The target was a DUF4878 domain-containing protein from Bacillales.

Target sequence: MKRLVTVLLGTIWLAGCGSSGPAVEELDRVPREVEEAIETEHSLQMIDNGTASYLVFRTYLSVKPEFETRGSTLIIDLKEAPPKSDQIKTHVYKVETDWKLDTIETRINGEPAPFAVITSI

Starting nanobody, numbered sequentially along the chain: QVQLQESGGGLVEAGGSLRLSCLGSGLVYSIKYYGWFRQAPGKEREFVASIEAERDDTNYADSVKGRFTISRDNAKNTVYLQMSSLKPEDTAVYYCAGFPDALWDVWGQGTQVTVSS

Structure prediction before any mutation:
Amino acid sequence: MKRLVTVLLGTIWLAGCGSSGPAVEELDRVPREVEEAIETEHSLQMIDNGTASYLVFRTYLSVKPEFETRGSTLIIDLKEAPPKSDQIKTHVYKVETDWKLDTIETRINGEPAPFAVITSI
Amino acid sequence: QVQLQESGGGLVEAGGSLRLSCLGSGLVYSIKYYGWFRQAPGKEREFVASIEAERDDTNYADSVKGRFTISRDNAKNTVYLQMSSLKPEDTAVYYCAGFPDALWDVWGQGTQVTVSS
Repeated sequence: MKRLVTVLLGTIWLAGCGSSGPAVEELDRVPREVEEAIETEHSLQMIDNGTASYLVFRTYLSVKPEFETRGSTLIIDLKEAPPKSDQIKTHVYKVETDWKLDTIETRINGEPAPFAVITSI
Repeated sequence: QVQLQESGGGLVEAGGSLRLSCLGSGLVYSIKYYGWFRQAPGKEREFVASIEAERDDTNYADSVKGRFTISRDNAKNTVYLQMSSLKPEDTAVYYCAGFPDALWDVWGQGTQVTVSS
């Protein structure tokens, strides 16, 4: 069956107070509570713990993330490239919420990609 | 459904060359990336090379860079692995894989390559 791309535009409102610019970091070690909340049937998921947002991207493919701020929107563009592994890798990007952002927009290869699920923990 | 079938394996002396083929059938236009992987006896399967189906973007394992070339013939729905300067360490079953999506894969049954010294 062909992949159906359902465009569900998910908007995550981030609020930061008196903060420097957003820090986005790919984690080598994922906090246990975040790891337990990952739903493995979804490639793109957001997990929020009240102090940070965790963008979770699961894929066979190689990923080169690109980050850009436009006004109060953080754009995270996940550039896919040919695989280097026969196993799904779980990429977790931590976004600090102390920046005054209204929106995180996620893209895959430049195209808007809504989160399949957004989880508060 | 998509099926992949490898061919072109065999016995070759060290320093020799082989060309592996991976023929796709079925819904092959859904595959965005192809890869070659190999598994030697008693070892885990390892990455060899990969290619984007519609473009020239490729990746190679360090151990094969400069010796192996992955390529695709769109008209024949075939992915190739040209192997040159073969070493005994290249002995393995070679598998073709297709990746239609971030979370899906399809695999061939494998073809044996044996490099004698």

All structures and binding effects were predictions from modelled interfaces, and none was measured.

## Mutant 1: T58E

T58E replaced the binder's Thr58, a CDR2 residue that only grazed target Pro82. There was reason to expect binding about as strong as that of the starting design, which remained the reference. Glu58 was equally peripheral, so its charge probably had little to act on.

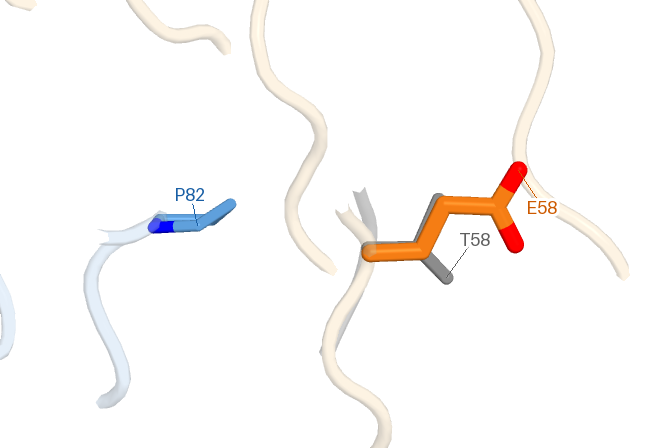
T58E beside target Pro82, with the old side chain gray, the new one orange and the target blue. Only one of the repeated predictions is pictured each time, with dashes for its possible hydrogen bonds; the text counts only contacts that most of the models share.

## Mutant 2: Y33W, D57F

In CDR1, Tyr33 lay against target Leu61, Ala81, Pro82 and Pro83, while Asp57 of CDR2 touched Pro82. Benchmarked against the reference, Y33W with D57F ranked far lower for predicted binding and was discarded. The complex could not be modelled reliably. Either larger side chain may have crowded the target's proline-containing loop.

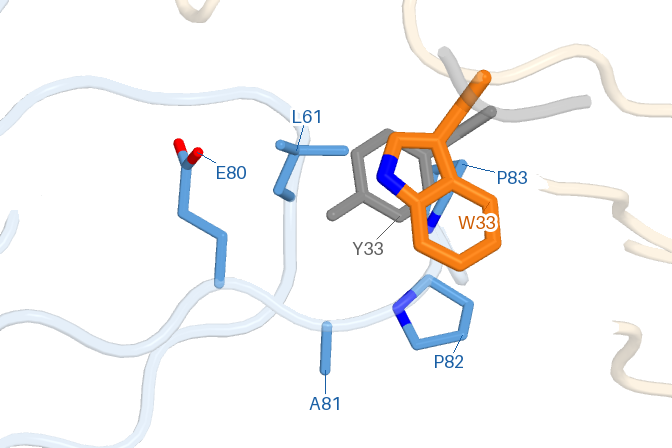
Y33W with target Leu61 and Glu80 to Pro83.

## Mutant 3: D105S

D105S altered a CDR3 aspartate that rested on target Tyr60 and hydrogen-bonded to it. The mutation was likely an improvement, and the mutant became the reference. Ser105 kept both interactions. Elsewhere, binder Tyr33 gained contact with target Glu80, including a hydrogen bond to its backbone, and binder Phe99 reached target Leu61. A small, neutral hydroxyl may have satisfied Tyr60 without the cost of partly burying a charge.

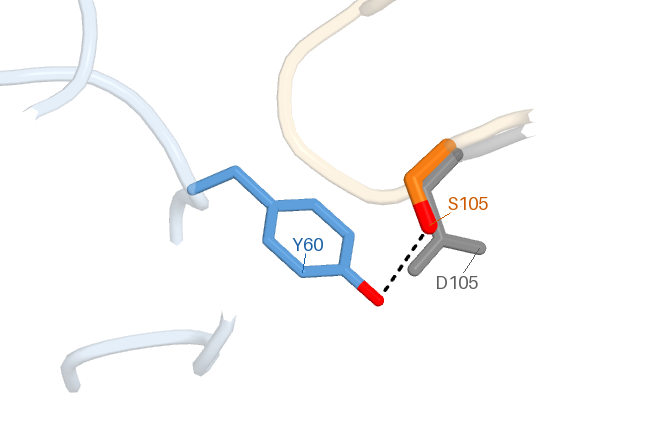
D105S beside target Tyr60.

## Mutant 4: Y33F, S50I, L103H

Besides Tyr33, this mutant changed Ser50 of CDR2, which touched target Pro82 and Pro83 and hydrogen-bonded to the latter's backbone, and Leu103 of CDR3, which sat among target His42, Ser43, Arg58 and Ile88. The predicted affinity conferred by Y33F, S50I and L103H trailed far behind that of the reference, which was kept. No dependable binding mode emerged. Lost hydroxyls at binder positions 33 and 50, or a polar ring replacing leucine, could each have contributed.

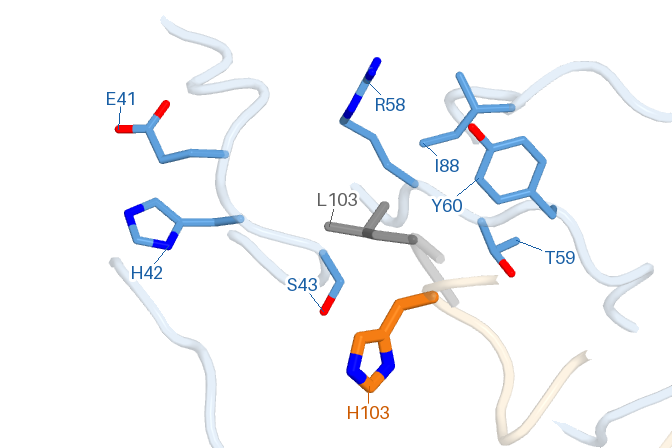
L103H with target Glu41 to Ser43, Arg58 to Tyr60, and Ile88.

## Mutant 5: E52N, A102D

Glu52 of CDR2 brushed target Pro82, while Ala102 of CDR3 touched target Thr59 and formed a backbone-to-backbone hydrogen bond with Tyr60. There was reason to expect that E52N with A102D strengthened binding, and this mutant became the reference. Asn52 stayed marginal. Asp102 kept the backbone bond, added a hydrogen bond to target Thr59 and reached Ser43 and Phe57. These additions may have outweighed its proximity to the like-charged target Glu80 and the loss of binder Tyr33's contacts with that residue, although neither mutation was tested alone.

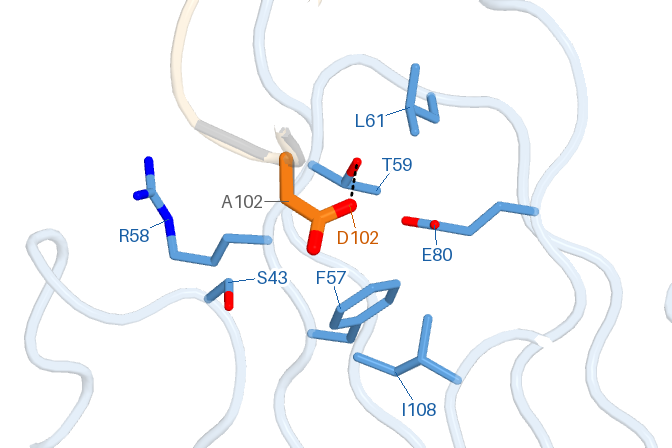
A102D with target Ser43, Phe57 to Thr59, Leu61, Glu80 and Ile108.

## Mutant 6: F99L, D102E, W104L

These mutations all lay in CDR3, where Phe99 leaned on target Tyr60 and Pro83, Asp102 bonded to Thr59 and Tyr60, and Trp104 skimmed Tyr60. Against the reference, the F99L, D102E and W104L variant ranked far lower for computed binding and was dropped. Its placement was uncertain. Lost aromatic packing, or a longer acid approaching target Glu80, might have been responsible.

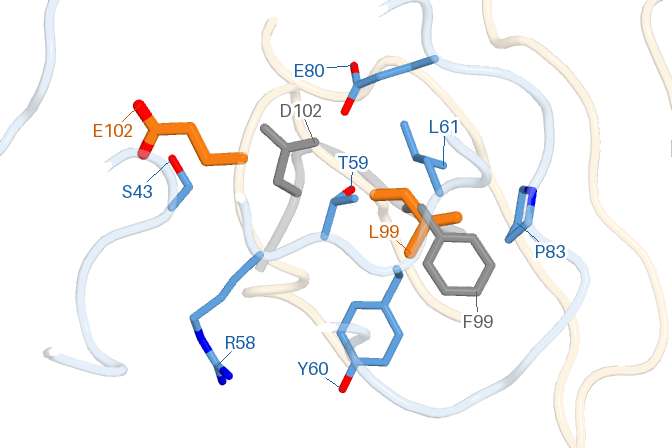
D102E and F99L with target Ser43, Arg58 to Leu61, Glu80 and Pro83.

## Mutant 7: S50I, N52L, N59Q

In CDR2, Ser50 and Asn59 hydrogen-bonded to the backbone of target Pro83 and Pro82, respectively. Asn59 also touched target Lys84, while Asn52 scarcely met Pro82. Together, S50I, N52L and N59Q were likely a major setback, and the reference stood. No trustworthy complex was obtained. Isoleucine cannot donate a side-chain hydrogen bond and glutamine extends the amide's reach, so recognition of the loop backbone may have suffered.

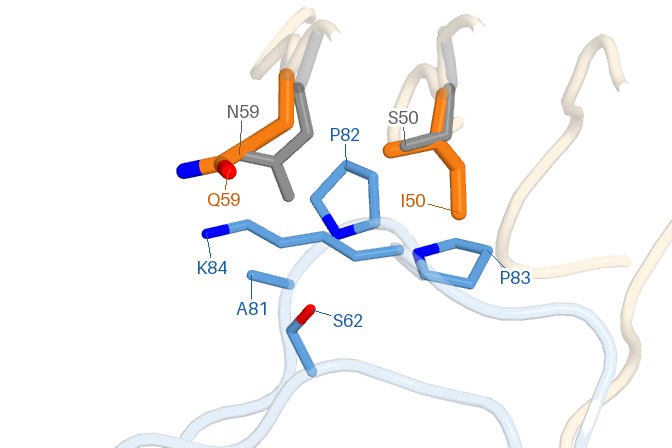
N59Q and S50I, overlaid on the earlier pose, with target Ser62 and Ala81 to Lys84.

## Mutant 8: E54S

E54S changed a CDR2 glutamate that had no persistent contact with the target. The predicted affinity roughly equalled that of the reference, which was retained. Ser54 also stayed clear of the target, presumably leaving the interface indifferent to the lost charge.

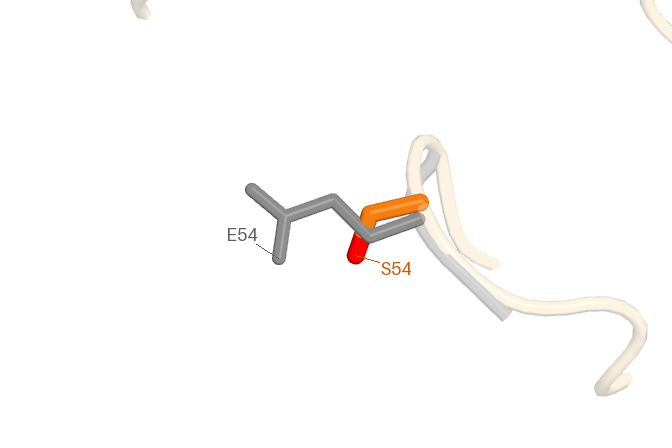
E54S, with no target residue near enough to be drawn.

## Mutant 9: Y33R, T58E, D102E

This mutant replaced the binder's Tyr33 on target Leu61 and Ala81 to Pro83, its Thr58 near Pro82, and its Asp102 against Ser43, Phe57 and Thr59. There was reason to expect far weaker binding from Y33R, T58E and D102E, so none was kept. The binding mode was unresolved. Since T58E alone had made little difference, suspicion fell on the charged arginine at a nonpolar patch or the lengthened acid at position 102.

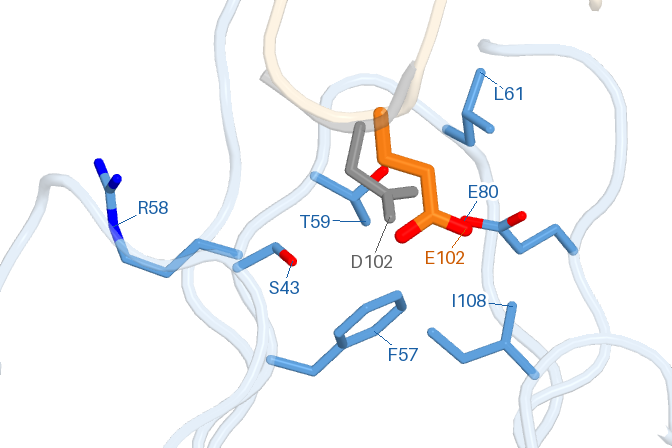
D102E, overlaid on the earlier pose, with target Ser43, Phe57 to Thr59, Leu61, Glu80 and Ile108.

## Mutant 10: D57S, L103T

The binder's Asp57 touched target Pro82, and its Leu103 nestled among target His42, Ser43, Arg58 and Ile88. Benchmarked against the reference, D57S with L103T ranked far lower for predicted binding and was set aside. The mutant could not be positioned with confidence. The shorter, more polar threonine may have underfilled the leucine's site, though D57S could also have contributed.

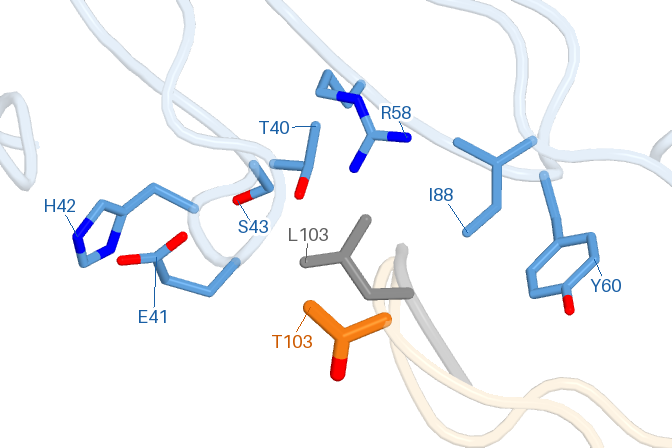
L103T, overlaid on the earlier pose, with target Thr40 to Ser43, Arg58, Tyr60 and Ile88.

## Mutant 11: D57A, D102P

Here both replaced binder residues were aspartates, Asp57 on target Pro82 and Asp102 bonded to target Thr59 and Tyr60. D57A with D102P was likely a setback and was not adopted. Ala57 still touched Pro82, and Pro102 preserved the packing and the backbone bond to Tyr60. The hydrogen bond to Thr59 disappeared, a loss that may have mattered more than relieving the repulsion from target Glu80.

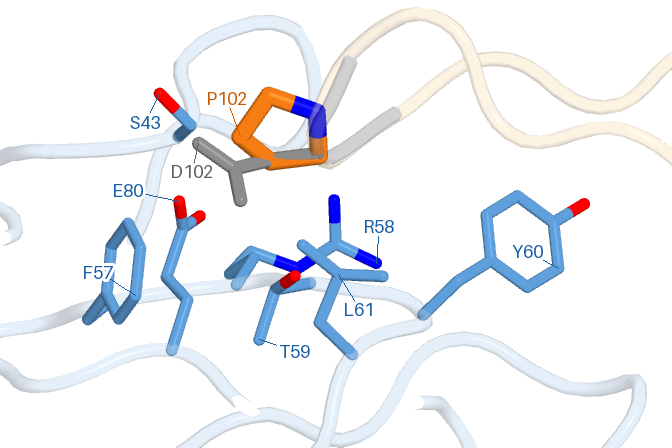
D102P with target Ser43, Phe57 to Leu61, and Glu80.

## Mutant 12: I51V, F99L

Ile51 of CDR2 made only glancing contact with target Pro82, whereas binder Phe99 rested against Tyr60 and Pro83. The computed affinity conferred by I51V and F99L fell far short of the reference, which was unchanged. No reliable arrangement was found. Trimming a peripheral methyl group seemed a less probable cause than removing the aromatic ring.

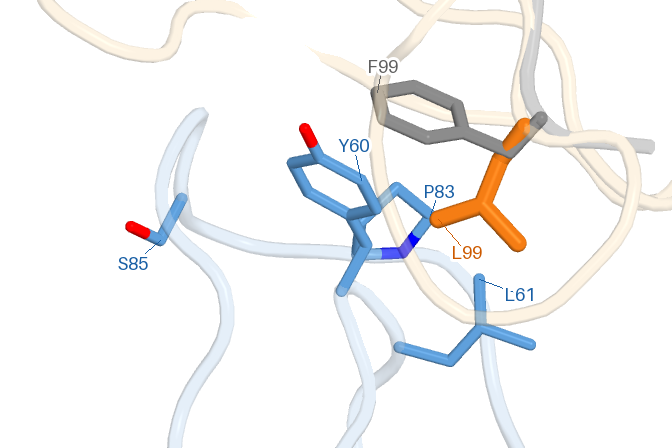
F99L, overlaid on the earlier pose, with target Tyr60, Leu61, Pro83 and Ser85.

## Mutant 13: S50Y, L103F

Aromatic residues replaced binder Ser50, which bonded to the backbone of target Pro83, and binder Leu103, which adjoined target His42, Ser43, Arg58 and Ile88. There was reason to expect that S50Y with L103F greatly weakened binding, and both were discarded. The modelled complex was unreliable, perhaps because one or both sites depended on a close fit to the original side chain.

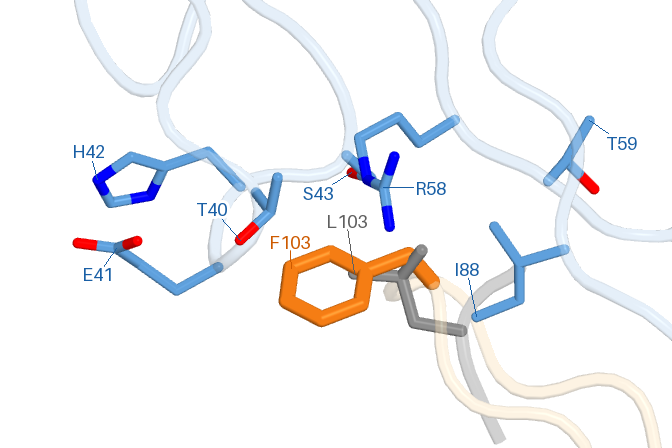
L103F with target Thr40 to Ser43, Arg58, Thr59 and Ile88.

## Mutant 14: F99L

F99L alone replaced the binder ring that contacted target Tyr60 and Pro83. Compared with the reference, it ranked far lower for predicted binding and was not carried forward. Again no credible pose resulted, so this mutation was sufficient to account for mutants 6 and 12. Leucine is also hydrophobic, which suggested that the size and flat face of phenylalanine mattered against the target's tyrosine and proline rings.

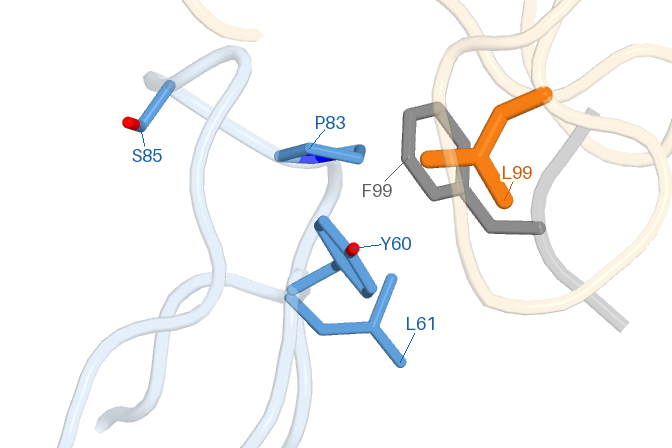
F99L with target Tyr60, Leu61, Pro83 and Ser85.

## Mutant 15: N52L, F99Y, L103E

The binder's Asn52 grazed target Pro82, its Phe99 met Tyr60 and Pro83, and its Leu103 occupied the site beside Arg58 and Ile88. N52L, F99Y and L103E together were likely a severe setback, leaving the reference in place. The model gave no dependable contacts. Burying a charge at position 103 or an extra hydroxyl at position 99 may have been costly, but the effects could not be separated.

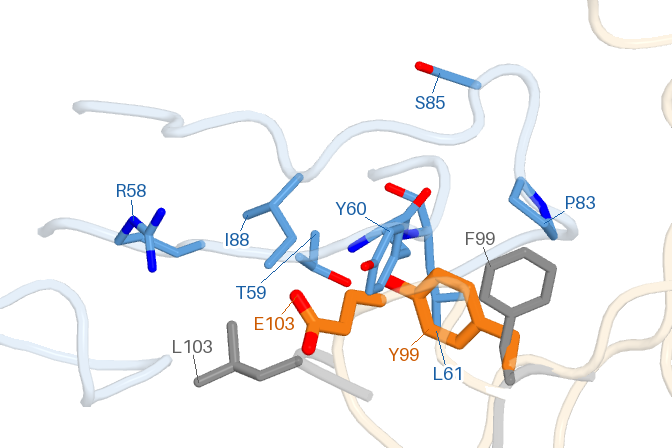
L103E and F99Y, overlaid on the earlier pose, with target Arg58 to Leu61, Pro83, Ser85 and Ile88.

## Mutant 16: Y33V, S105D

Binder Tyr33 covered target Leu61 and Ala81 to Pro83, and binder Ser105 hydrogen-bonded to Tyr60. The predicted affinity conferred by Y33V and S105D lagged far behind that of the reference, which was kept. The nanobody adopted a different pose, in which Val33 touched only Pro82 and Asp105 had no lasting contact. Because Asp105 had supported the original pose in the starting design, the loss of the tyrosine ring was the likelier cause of the shift.

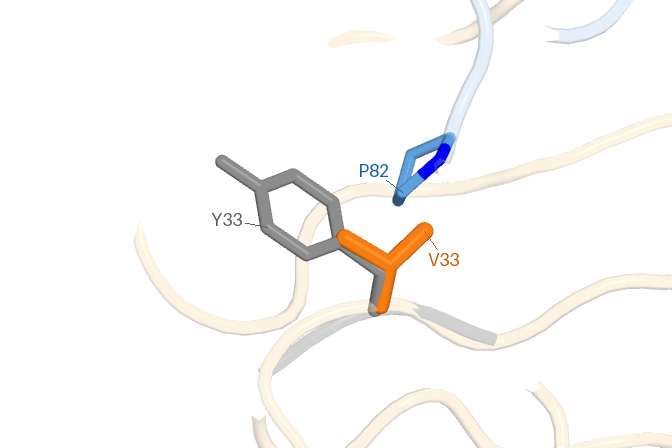
Y33V beside target Pro82, with the old binder overlaid on the new pose.

## Mutant 17: Y29S, I51T, W104N

Tyr29 of CDR1 had no consistent target contact, while binder Ile51 and Trp104 lightly touched target Pro82 and Tyr60, respectively. There was reason to expect that Y29S, I51T and W104N together strengthened binding, and the mutant became the reference. Ser29 remained out of contact, and Thr51 and Asn104 remained marginal. All three were smaller and more polar, but the contacts did not explain the gain.

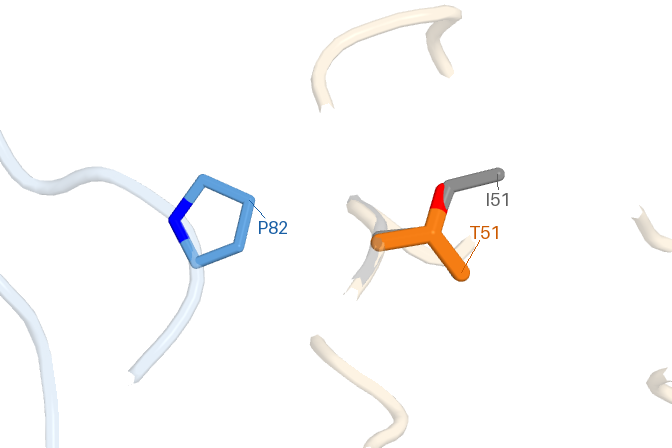
I51T beside target Pro82.

## The final design and the target's preferences

Mutant 17 was the best design overall, carrying Y29S, I51T, E52N, A102D, W104N and D105S. Its interface was modelled with confidence, and its predicted binding far exceeded that of the starting nanobody.

Final sequence: QVQLQESGGGLVEAGGSLRLSCLGSGLVSSIKYYGWFRQAPGKEREFVASTNAERDDTNYADSVKGRFTISRDNAKNTVYLQMSSLKPEDTAVYYCAGFPDDLNSVWGQGTQVTVSS

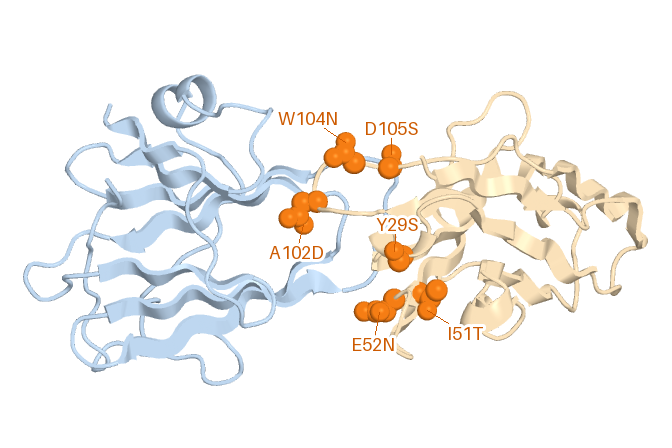
The final complex, with the target pale blue, the binder pale orange and the mutated side chains as orange spheres.

The predictions favored a binder that held two neighboring parts of the target. Along the target's Pro82 to Asp86 loop, binder Tyr33 supplied an aromatic face, and the short polar Ser50 and Asn59 bonded to the backbone. Framework residues, never varied, completed this side: Phe47 met target Lys84, Phe37 and Trp107 met Asp86, and Arg45 formed a salt bridge with it. Around target Phe57 to Tyr60, the favored CDR3 had phenylalanine at 99, an aspartate at 102 able to bond to Thr59, leucine at 103 and a small, neutral hydrogen-bonding residue at 105.

The predictions argued most directly against leucine at binder position 99. Every replacement of Tyr33, Ser50, Asn59, Asp102 or Leu103 also fared worse, as did those of Asp57, though always alongside other mutations. They therefore favored preserving these side chains and confining variation to the margins, where binder positions 54 and 58 tolerated a change of charge and positions 29, 51, 52 and 104 accepted small polar residues.